Designing an antibody against a Pseudomonas DUF7668 protein

A glutamate in a loop of the DUF7668 domain-containing protein from Pseudomonas made a distinctive landmark, its carboxylate surrounded by arginines from the starting antibody Fv. All structures and binding changes described here were predicted by computation, not observed in experiments.

Target sequence: MESHKILDMICKVVSLLSSEEYDELEKLTSGTRLSSQELKQAILEYGEKICPLPPEALREVIIINICGSNHKSWSVTCPLWTDSKERSDLTIEMTIKENYPEDITVEIDNIHAL

Starting design: VH: QVQLQESGPGLVKPSETLSLTCTVSGGSSSISGRNWGWIRQPPGKGLEWIGSIINGESTYYNPSLKSRVTISVDTSKNQFSLKMNSMTAADTAVYYCARLRGYYDARRRRPLRYKIVYWGQGTLVTVSS VL: QSALTQPPSVSGAPGQRVAISCTGSSANIGGGYYVHWYQQLPRTAPKLLIYGNSKRPSGVPDRFSGSQSGTSASLVITGLQPEDEADYFCQSSEGNGRTLVFGTGTKVTVL

Structure prediction before any mutation:
Amino acid sequence: MESHKILDMICKVVSLLSSEEYDELEKLTSGTRLSSQELKQAILEYGEKICPLPPEALREVIIINICGSNHKSWSVTCPLWTDSKERSDLTIEMTIKENYPEDITVEIDNIHAL
Amino acid sequence: QVQLQESGPGLVKPSETLSLTCTVSGGSSSISGRNWGWIRQPPGKGLEWIGSIINGESTYYNPSLKSRVTISVDTSKNQFSLKMNSMTAADTAVYYCARLRGYYDARRRRPLRYKIVYWGQGTLVTVSS
Amino acid sequence: QSALTQPPSVSGAPGQRVAISCTGSSANIGGGYYVHWYQQLPRTAPKLLIYGNSKRPSGVPDRFSGSQSGTSASLVITGLQPEDEADYFCQSSEGNGRTLVFGTGTKVTVL
Repeated sequence: MESHKILDMICKVVSLLSSEEYDELEKLTSGTRLSSQELKQAILEYGEKICPLPPEALREVIIINICGSNHKSWSVTCPLWTDSKERSDLTIEMTIKENYPEDITVEIDNIHAL
Repeated sequence: QVQLQESGPGLVKPSETLSLTCTVSGGSSSISGRNWGWIRQPPGKGLEWIGSIINGESTYYNPSLKSRVTISVDTSKNQFSLKMNSMTAADTAVYYCARLRGYYDARRRRPLRYKIVYWGQGTLVTVSS
Repeated sequence: QSALTQPPSVSGAPGQRVAISCTGSSANIGGGYYVHWYQQLPRTAPKLLIYGNSKRPSGVPDRFSGSQSGTSASLVITGLQPEDEADYFCQSSEGNGRTLVFGTGTKVTVL
């Protein structure tokens, strides 16, 4: 149940990236760690178009539970696929939190290539 | 798989302008939104970066060549081009077009760094009277 | 425009280890710009061999490895094979990351 909600959020973030809906992404993430404009600039300068995660990509997503707080939190490392349907060396990092039951939030921590 | 193919004259007279075109095909290979470059290699010598066009829009050139080099795109033909004025014998080289990918670590705000991920096959340009 | 310095040639017998140095400055490698390596077989275009100092693209054997320290980088080939006979070029960046700089090139000869 919880991993289903986490995966849904990851797919939602990547879907917004692939459709270049940065205003909606900013609303979803609140822009607190990495703003959607910073993310947009990084992807443009990387020089590839991001596509939605293919079904097999979920096996390559790394989700780590973060201990030591009152709220459930997860660190997510997600490789991105490009418009040529290839796994890229571009990776997005995000933090997903369950603040209250059924209140799932996400923050983008970083995007990098390597 | 993305493929790059150079085309243009193999022989150029001194003082004339070289014009080369790179045709991009295969895969998702749109010129716009992607990074492209030109590199040359004099016979038996090393590689020299000529210039790049980033995101299909912004151009950057080797300072030693900047005064006589122009890189441009033609999105309707999915091509990008190199013009180099005032050719001399020293410009005799194999010319490669290339696809670049950048590096960015957004949290650290480090400068862009480019690697060359695909190379064209190269075309020899000889400058001779 | 600066160039990265490489030895002109190195050689080894099949199965041996060879190393190729790439020496830069604070303007490029020492400024934190990554080093990439290209292999150029005779009369062919170069191809990407190592990127980001030490990463191998898909299809590159693990006998090729890269490292970086200070203002220098190194490419190591272990288990040298006859098909490794080629020219090898390092590449970094300068000028706010927008200028590409190549090494002088190293010819690897397999004895």

Antibody residues carry the prefix VH or VL and are numbered sequentially along each chain; unprefixed residues belong to the target. The landmark glutamate, E48, formed salt bridges with VH R34, VH R99 and VH R101. From there, CDR-H3 ran along the helical residues E38 to Y46 and reached the strand from N110 to A113.

The variant VH G102M + VL K55Y had reduced predicted binding. VH G102, in CDR-H3, had made a backbone hydrogen bond with Y46, and VL K55, in CDR-L2, had rested against L114. The variant could not be placed reliably on the target. Glycine lets backbones approach closely, so methionine may have crowded the site, though either mutation could have been responsible.

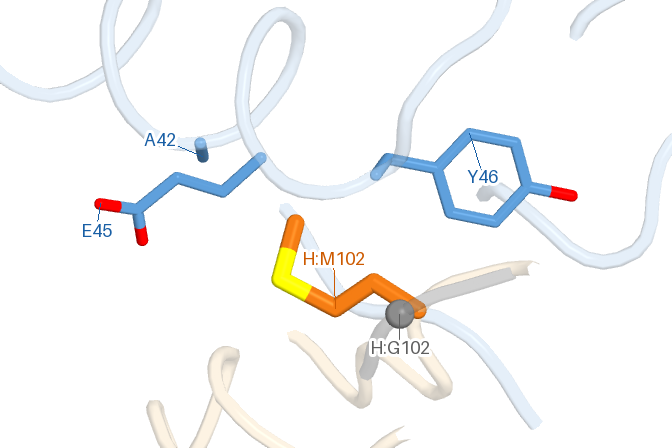
VH G102M, laid onto the earlier design's pose near A42, E45 and Y46, with the old side chain gray, the new one orange and target residues blue. Throughout, dashed lines are the polar contacts of just the one model drawn; the text goes by what most predictions agree on, which may be fewer bonds.

With VH G102E + VL Y34Q, predicted binding was reduced, and the binding geometry was uncertain. VL Y34, in CDR-L1, had no persistent contact to lose. Glutamate at VH 102 would have added bulk and negative charge near E45, making it the likelier cause.

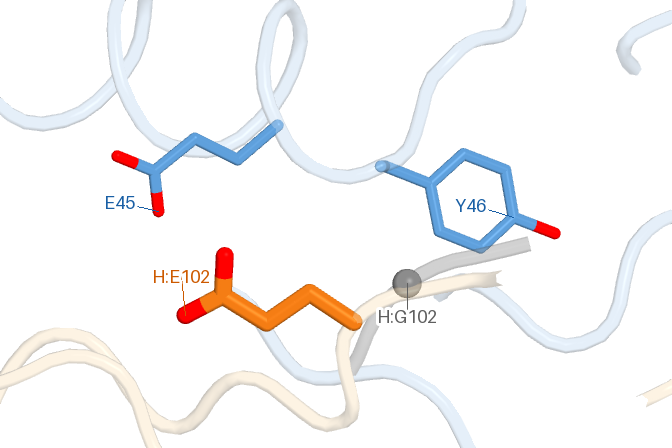
VH G102E with target E45 and Y46.

VH N35H + VH R101N + VH G102V scored below the starting design. VH N35, in CDR-H1, had hydrogen-bonded to the backbone of E45 and Y46, while VH R101 had lain against Y46 and paired with E48. Neutral asparagine could not replace that salt bridge, and branched valine might have restricted the loop. No dependable pose emerged to distinguish these explanations.

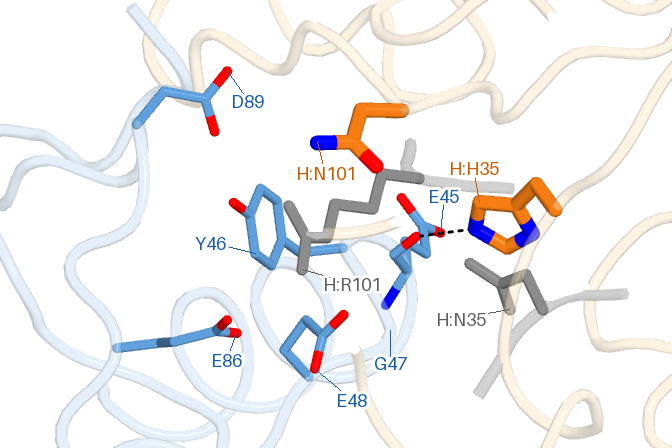
VH R101N and VH N35H with target E45, Y46, G47, E48, E86 and D89.

Predicted binding fell with VH N35G + VH L112Y + VL R98E. Glycine removed the amide that had bonded to the target backbone. VH L112 had packed against E45, and VL R98, in CDR-L3, had grazed it, so a larger ring and a reversed charge might both have been unwelcome there. The variant's position on the target remained unresolved.

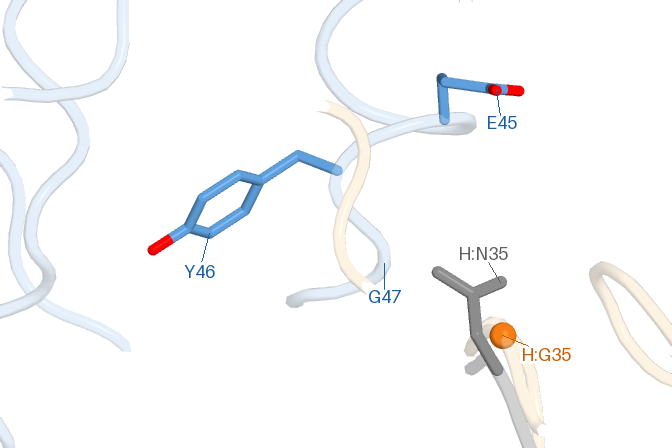
VH N35G with target E45, Y46 and G47.

VH Y104D + VH Y118R left predicted binding essentially unchanged. Aspartate at VH 104 gave up the tyrosine's packing on A42 and sat near the like charge of E45, but kept the backbone hydrogen bond to A113. VH 118 lost only a marginal contact with E86. The contacts did not explain this tolerance, and the starting design was retained.

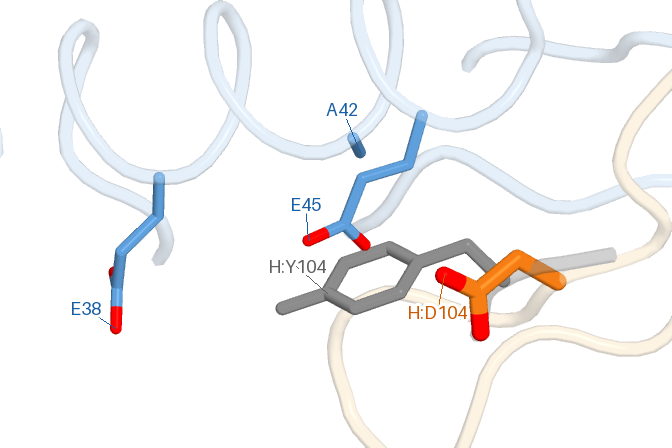
VH Y104D with target E38, A42 and E45.

VH Y103D + VH P111L improved predicted binding and became the best design so far. Aspartate packed on A113 as tyrosine had, and neither proline nor leucine at VH 111 held a steady contact. VH Y104 lost its backbone bond to A113 and now lay against Q41, A42 and E45, while VH G102 bonded to both E45 and Y46. Replacing a rigid proline may have let CDR-H3 settle differently, but neither mutation was tested alone.

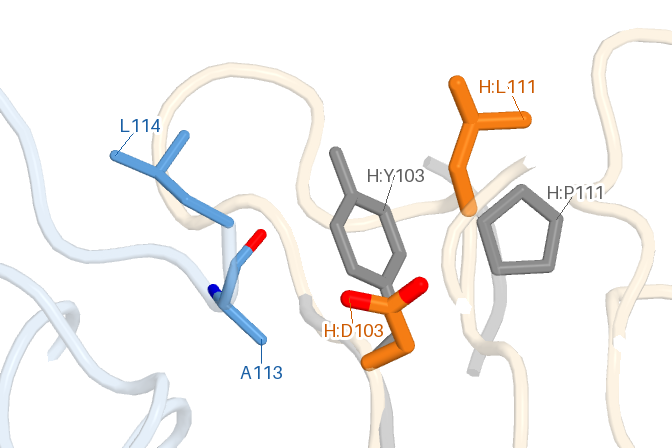
VH Y103D and VH P111L with target A113 and L114.

On this new background, VH N55G + VH G102S sharply reduced predicted binding. VH N55, in CDR-H2, had only brushed L44, whereas VH G102 had held the target backbone. With no trustworthy pose, the cause was uncertain, but even serine may have been too large for VH 102.

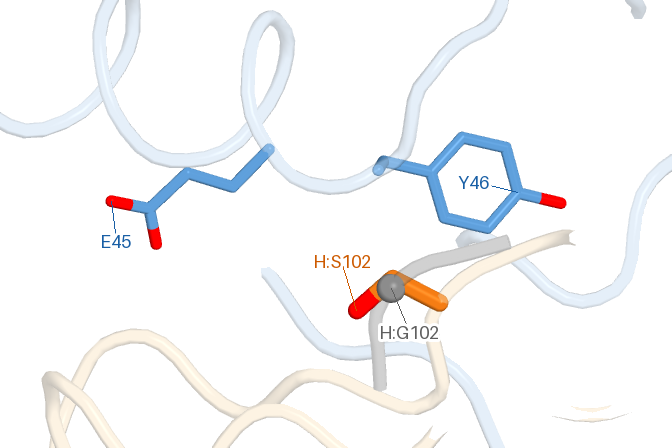
VH G102S with target E45 and Y46.

VH R99H + VH Y104F + VL T99V scored far below the best design so far. Histidine, usually neutral, replaced an arginine paired with E48, and phenylalanine removed the hydroxyl from the ring lying on the helix. VL T99, in CDR-L3, had no lasting target contact. The model found no convincing arrangement of the complex, leaving the damage unassigned.

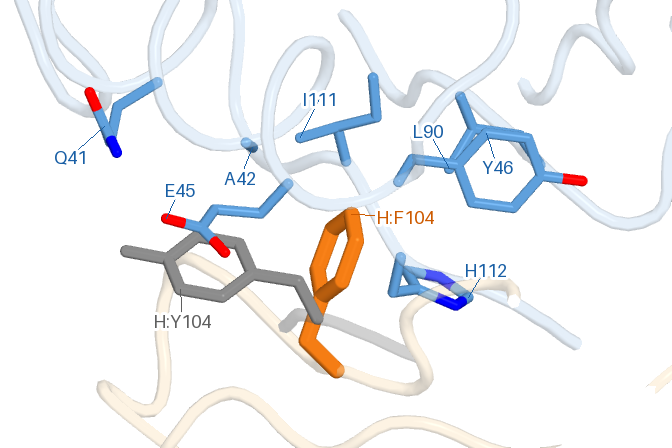
VH Y104F with target Q41, A42, E45, Y46, L90, I111 and H112.

Predicted binding dropped steeply with VH S28G + VH R99K + VH G102L, which yielded no reliable pose. VH S28, in CDR-H1, had hydrogen-bonded to D83 and the backbone of S84, and glycine lacked its hydroxyl. Lysine kept the charge facing E48 but had a shorter reach. Leucine at VH 102 plausibly obstructed the close approach to E45 and Y46.

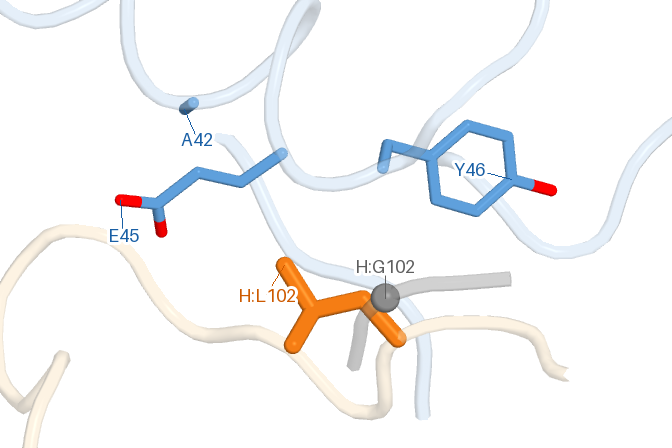
VH G102L with target A42, E45 and Y46.

VH R99H + VH Y104F + VH R113H greatly improved predicted binding, and all three mutations were carried forward. VH H99 exchanged the salt bridge to E48 for a hydrogen bond, and VH F104 kept the packing on Q41, A42 and E45. VH 113 had no steady contact before or after. New packing appeared between VH N55 and L44, VH A106 and E38, and VH L111 and E45, although hydrogen bonds from VH G102 to Y46 and VH R107 to D109 disappeared.

The same mutations at VH 99 and VH 104 had fared very badly alongside VL T99V. The difference therefore lay in adding VH R113H, keeping VL T99, or both. Since neither position held onto the target, an indirect effect on loop shape was a reasonable inference.

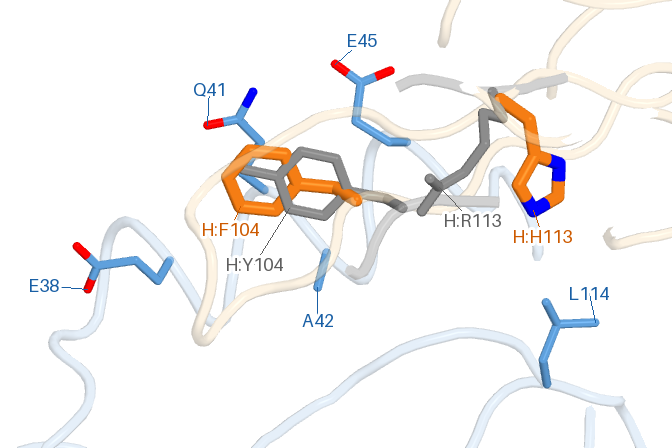
VH Y104F and VH R113H with target E38, Q41, A42, E45 and L114.

For VH F104M + VL Y34D, predicted binding was much reduced. Methionine touched the same helical residues as phenylalanine, and VL 34 still had no stable contact. VH G102 regained its bond to Y46, but VH A106 lost packing on E38 and I111, and VH R109 on E38. A flexible side chain may have supported this loop arrangement less well, though the added VL charge could also have mattered.

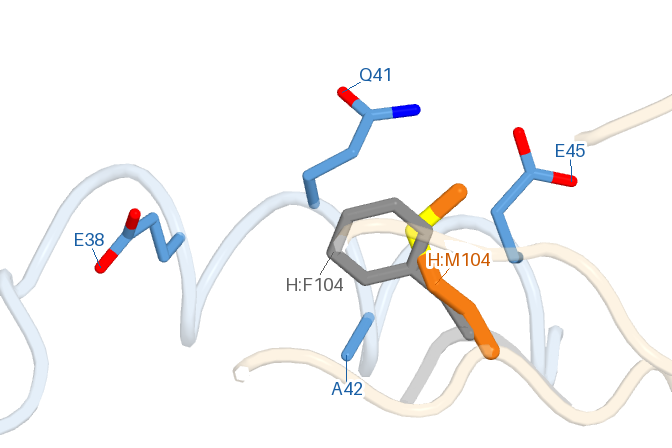
VH F104M with target E38, Q41, A42 and E45.

VH G102N + VH Y114K + VL G52Y scored well below the best design so far and could not be positioned with confidence. VH G102 and VH Y114 had both hydrogen-bonded to E45. Lysine offered a complementary charge, but perhaps without the tyrosine's geometry. Asparagine added bulk at the backbone contact, as did tyrosine at VL 52, a CDR-L2 position with no steady hold on the target.

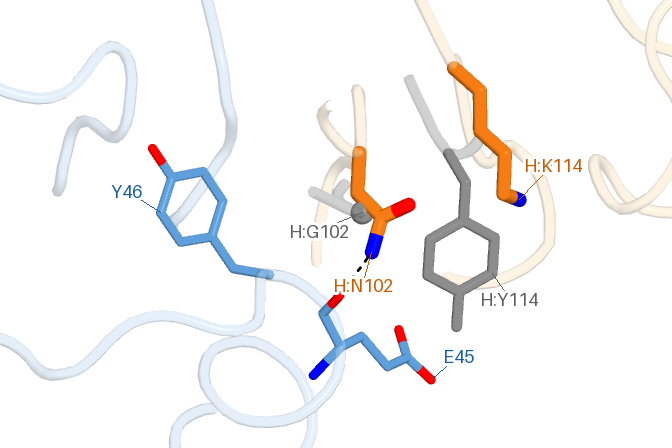
VH G102N and VH Y114K with target E45 and Y46.

A large reduction in predicted binding followed VH R34K + VH I54L + VH F104Y. VH K34, in CDR-H1, kept the salt bridge to E48 and added one to D83, while VH Y104 kept its packing and hydrogen-bonded to E38. However, VH 54 in CDR-H2 lost its faint contact with L44 and E45, and VH A106 stopped packing on I111. These small losses did not clearly explain the drop, but extra polar contacts evidently did not guarantee a better design.

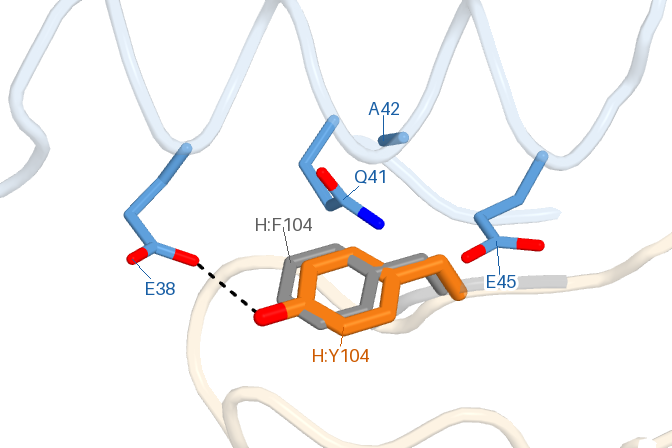
VH F104Y with target E38, Q41, A42 and E45.

VH F104V + VH R107K strongly reduced predicted binding. Valine left Q41 and A42, packing on E45, Y46 and H112 and making a backbone bond to A113. VH K107 kept the arginine's contacts with N110 and hydrogen-bonded to the backbone of R33, where the arginine had met a like charge. VH G102 regained its bond to Y46, but VH D103 lost its hold on A113 and VH A106 its packing on E38. The smaller side chain at VH 104 may have let the loop shift, although the lysine's effect was not separated.

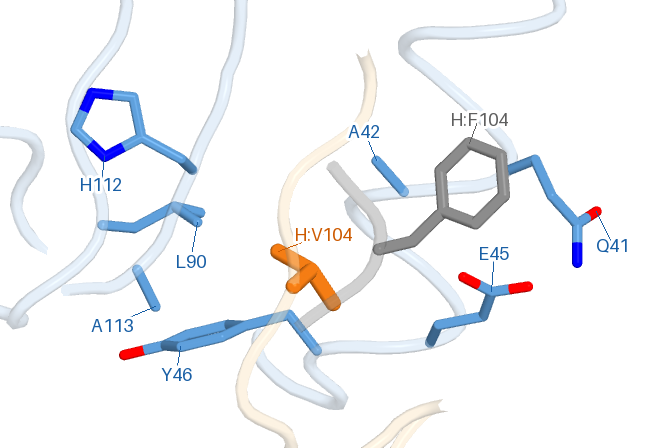
VH F104V with target Q41, A42, E45, Y46, L90, H112 and A113.

The best design overall carried VH R99H + VH Y103D + VH Y104F + VH P111L + VH R113H. Its predicted binding was far above that of the start, and its interface was modelled with confidence.

Final design: VH: QVQLQESGPGLVKPSETLSLTCTVSGGSSSISGRNWGWIRQPPGKGLEWIGSIINGESTYYNPSLKSRVTISVDTSKNQFSLKMNSMTAADTAVYYCAHLRGDFDARRRRLLHYKIVYWGQGTLVTVSS VL: QSALTQPPSVSGAPGQRVAISCTGSSANIGGGYYVHWYQQLPRTAPKLLIYGNSKRPSGVPDRFSGSQSGTSASLVITGLQPEDEADYFCQSSEGNGRTLVFGTGTKVTVL

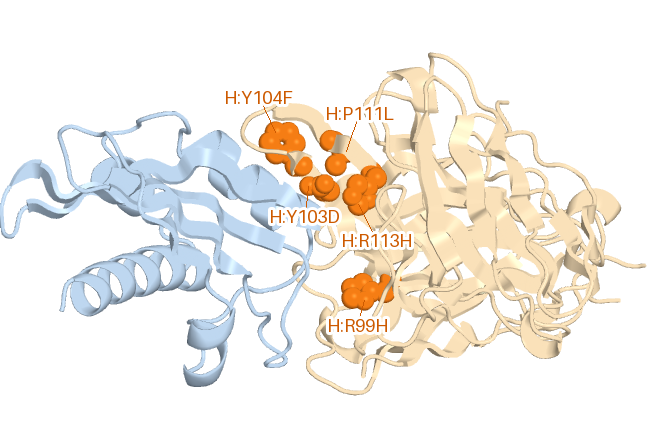
The whole final complex, with the target pale blue, the binder pale orange and side chains that differ from the start as orange spheres.

The predictions favored a binder that met this acidic site with well-placed positive charges and hydrogen-bond donors. E48 took arginines at VH 34 and VH 101 and a histidine at VH 99, while E38 paired with VH R109 and D89 with VH K115. E45 accepted a salt bridge from VL R98, hydrogen bonds from VH N35, VH G102 and VH Y114, and packing from VH L111. Phenylalanine at VH 104 suited the helix face in the final loop, although aspartate had been tolerated earlier. Along the strand, VH D103 held A113, VH D105 bonded to N110, and the small VH A106 paired its backbone with I111.

The predictions argued most consistently against replacing VH G102: every variant that did so scored lower, though each carried other mutations. They also discouraged variants that replaced VH N35 or VH F104, or that gained polar contacts while loosening the packing around VH A106.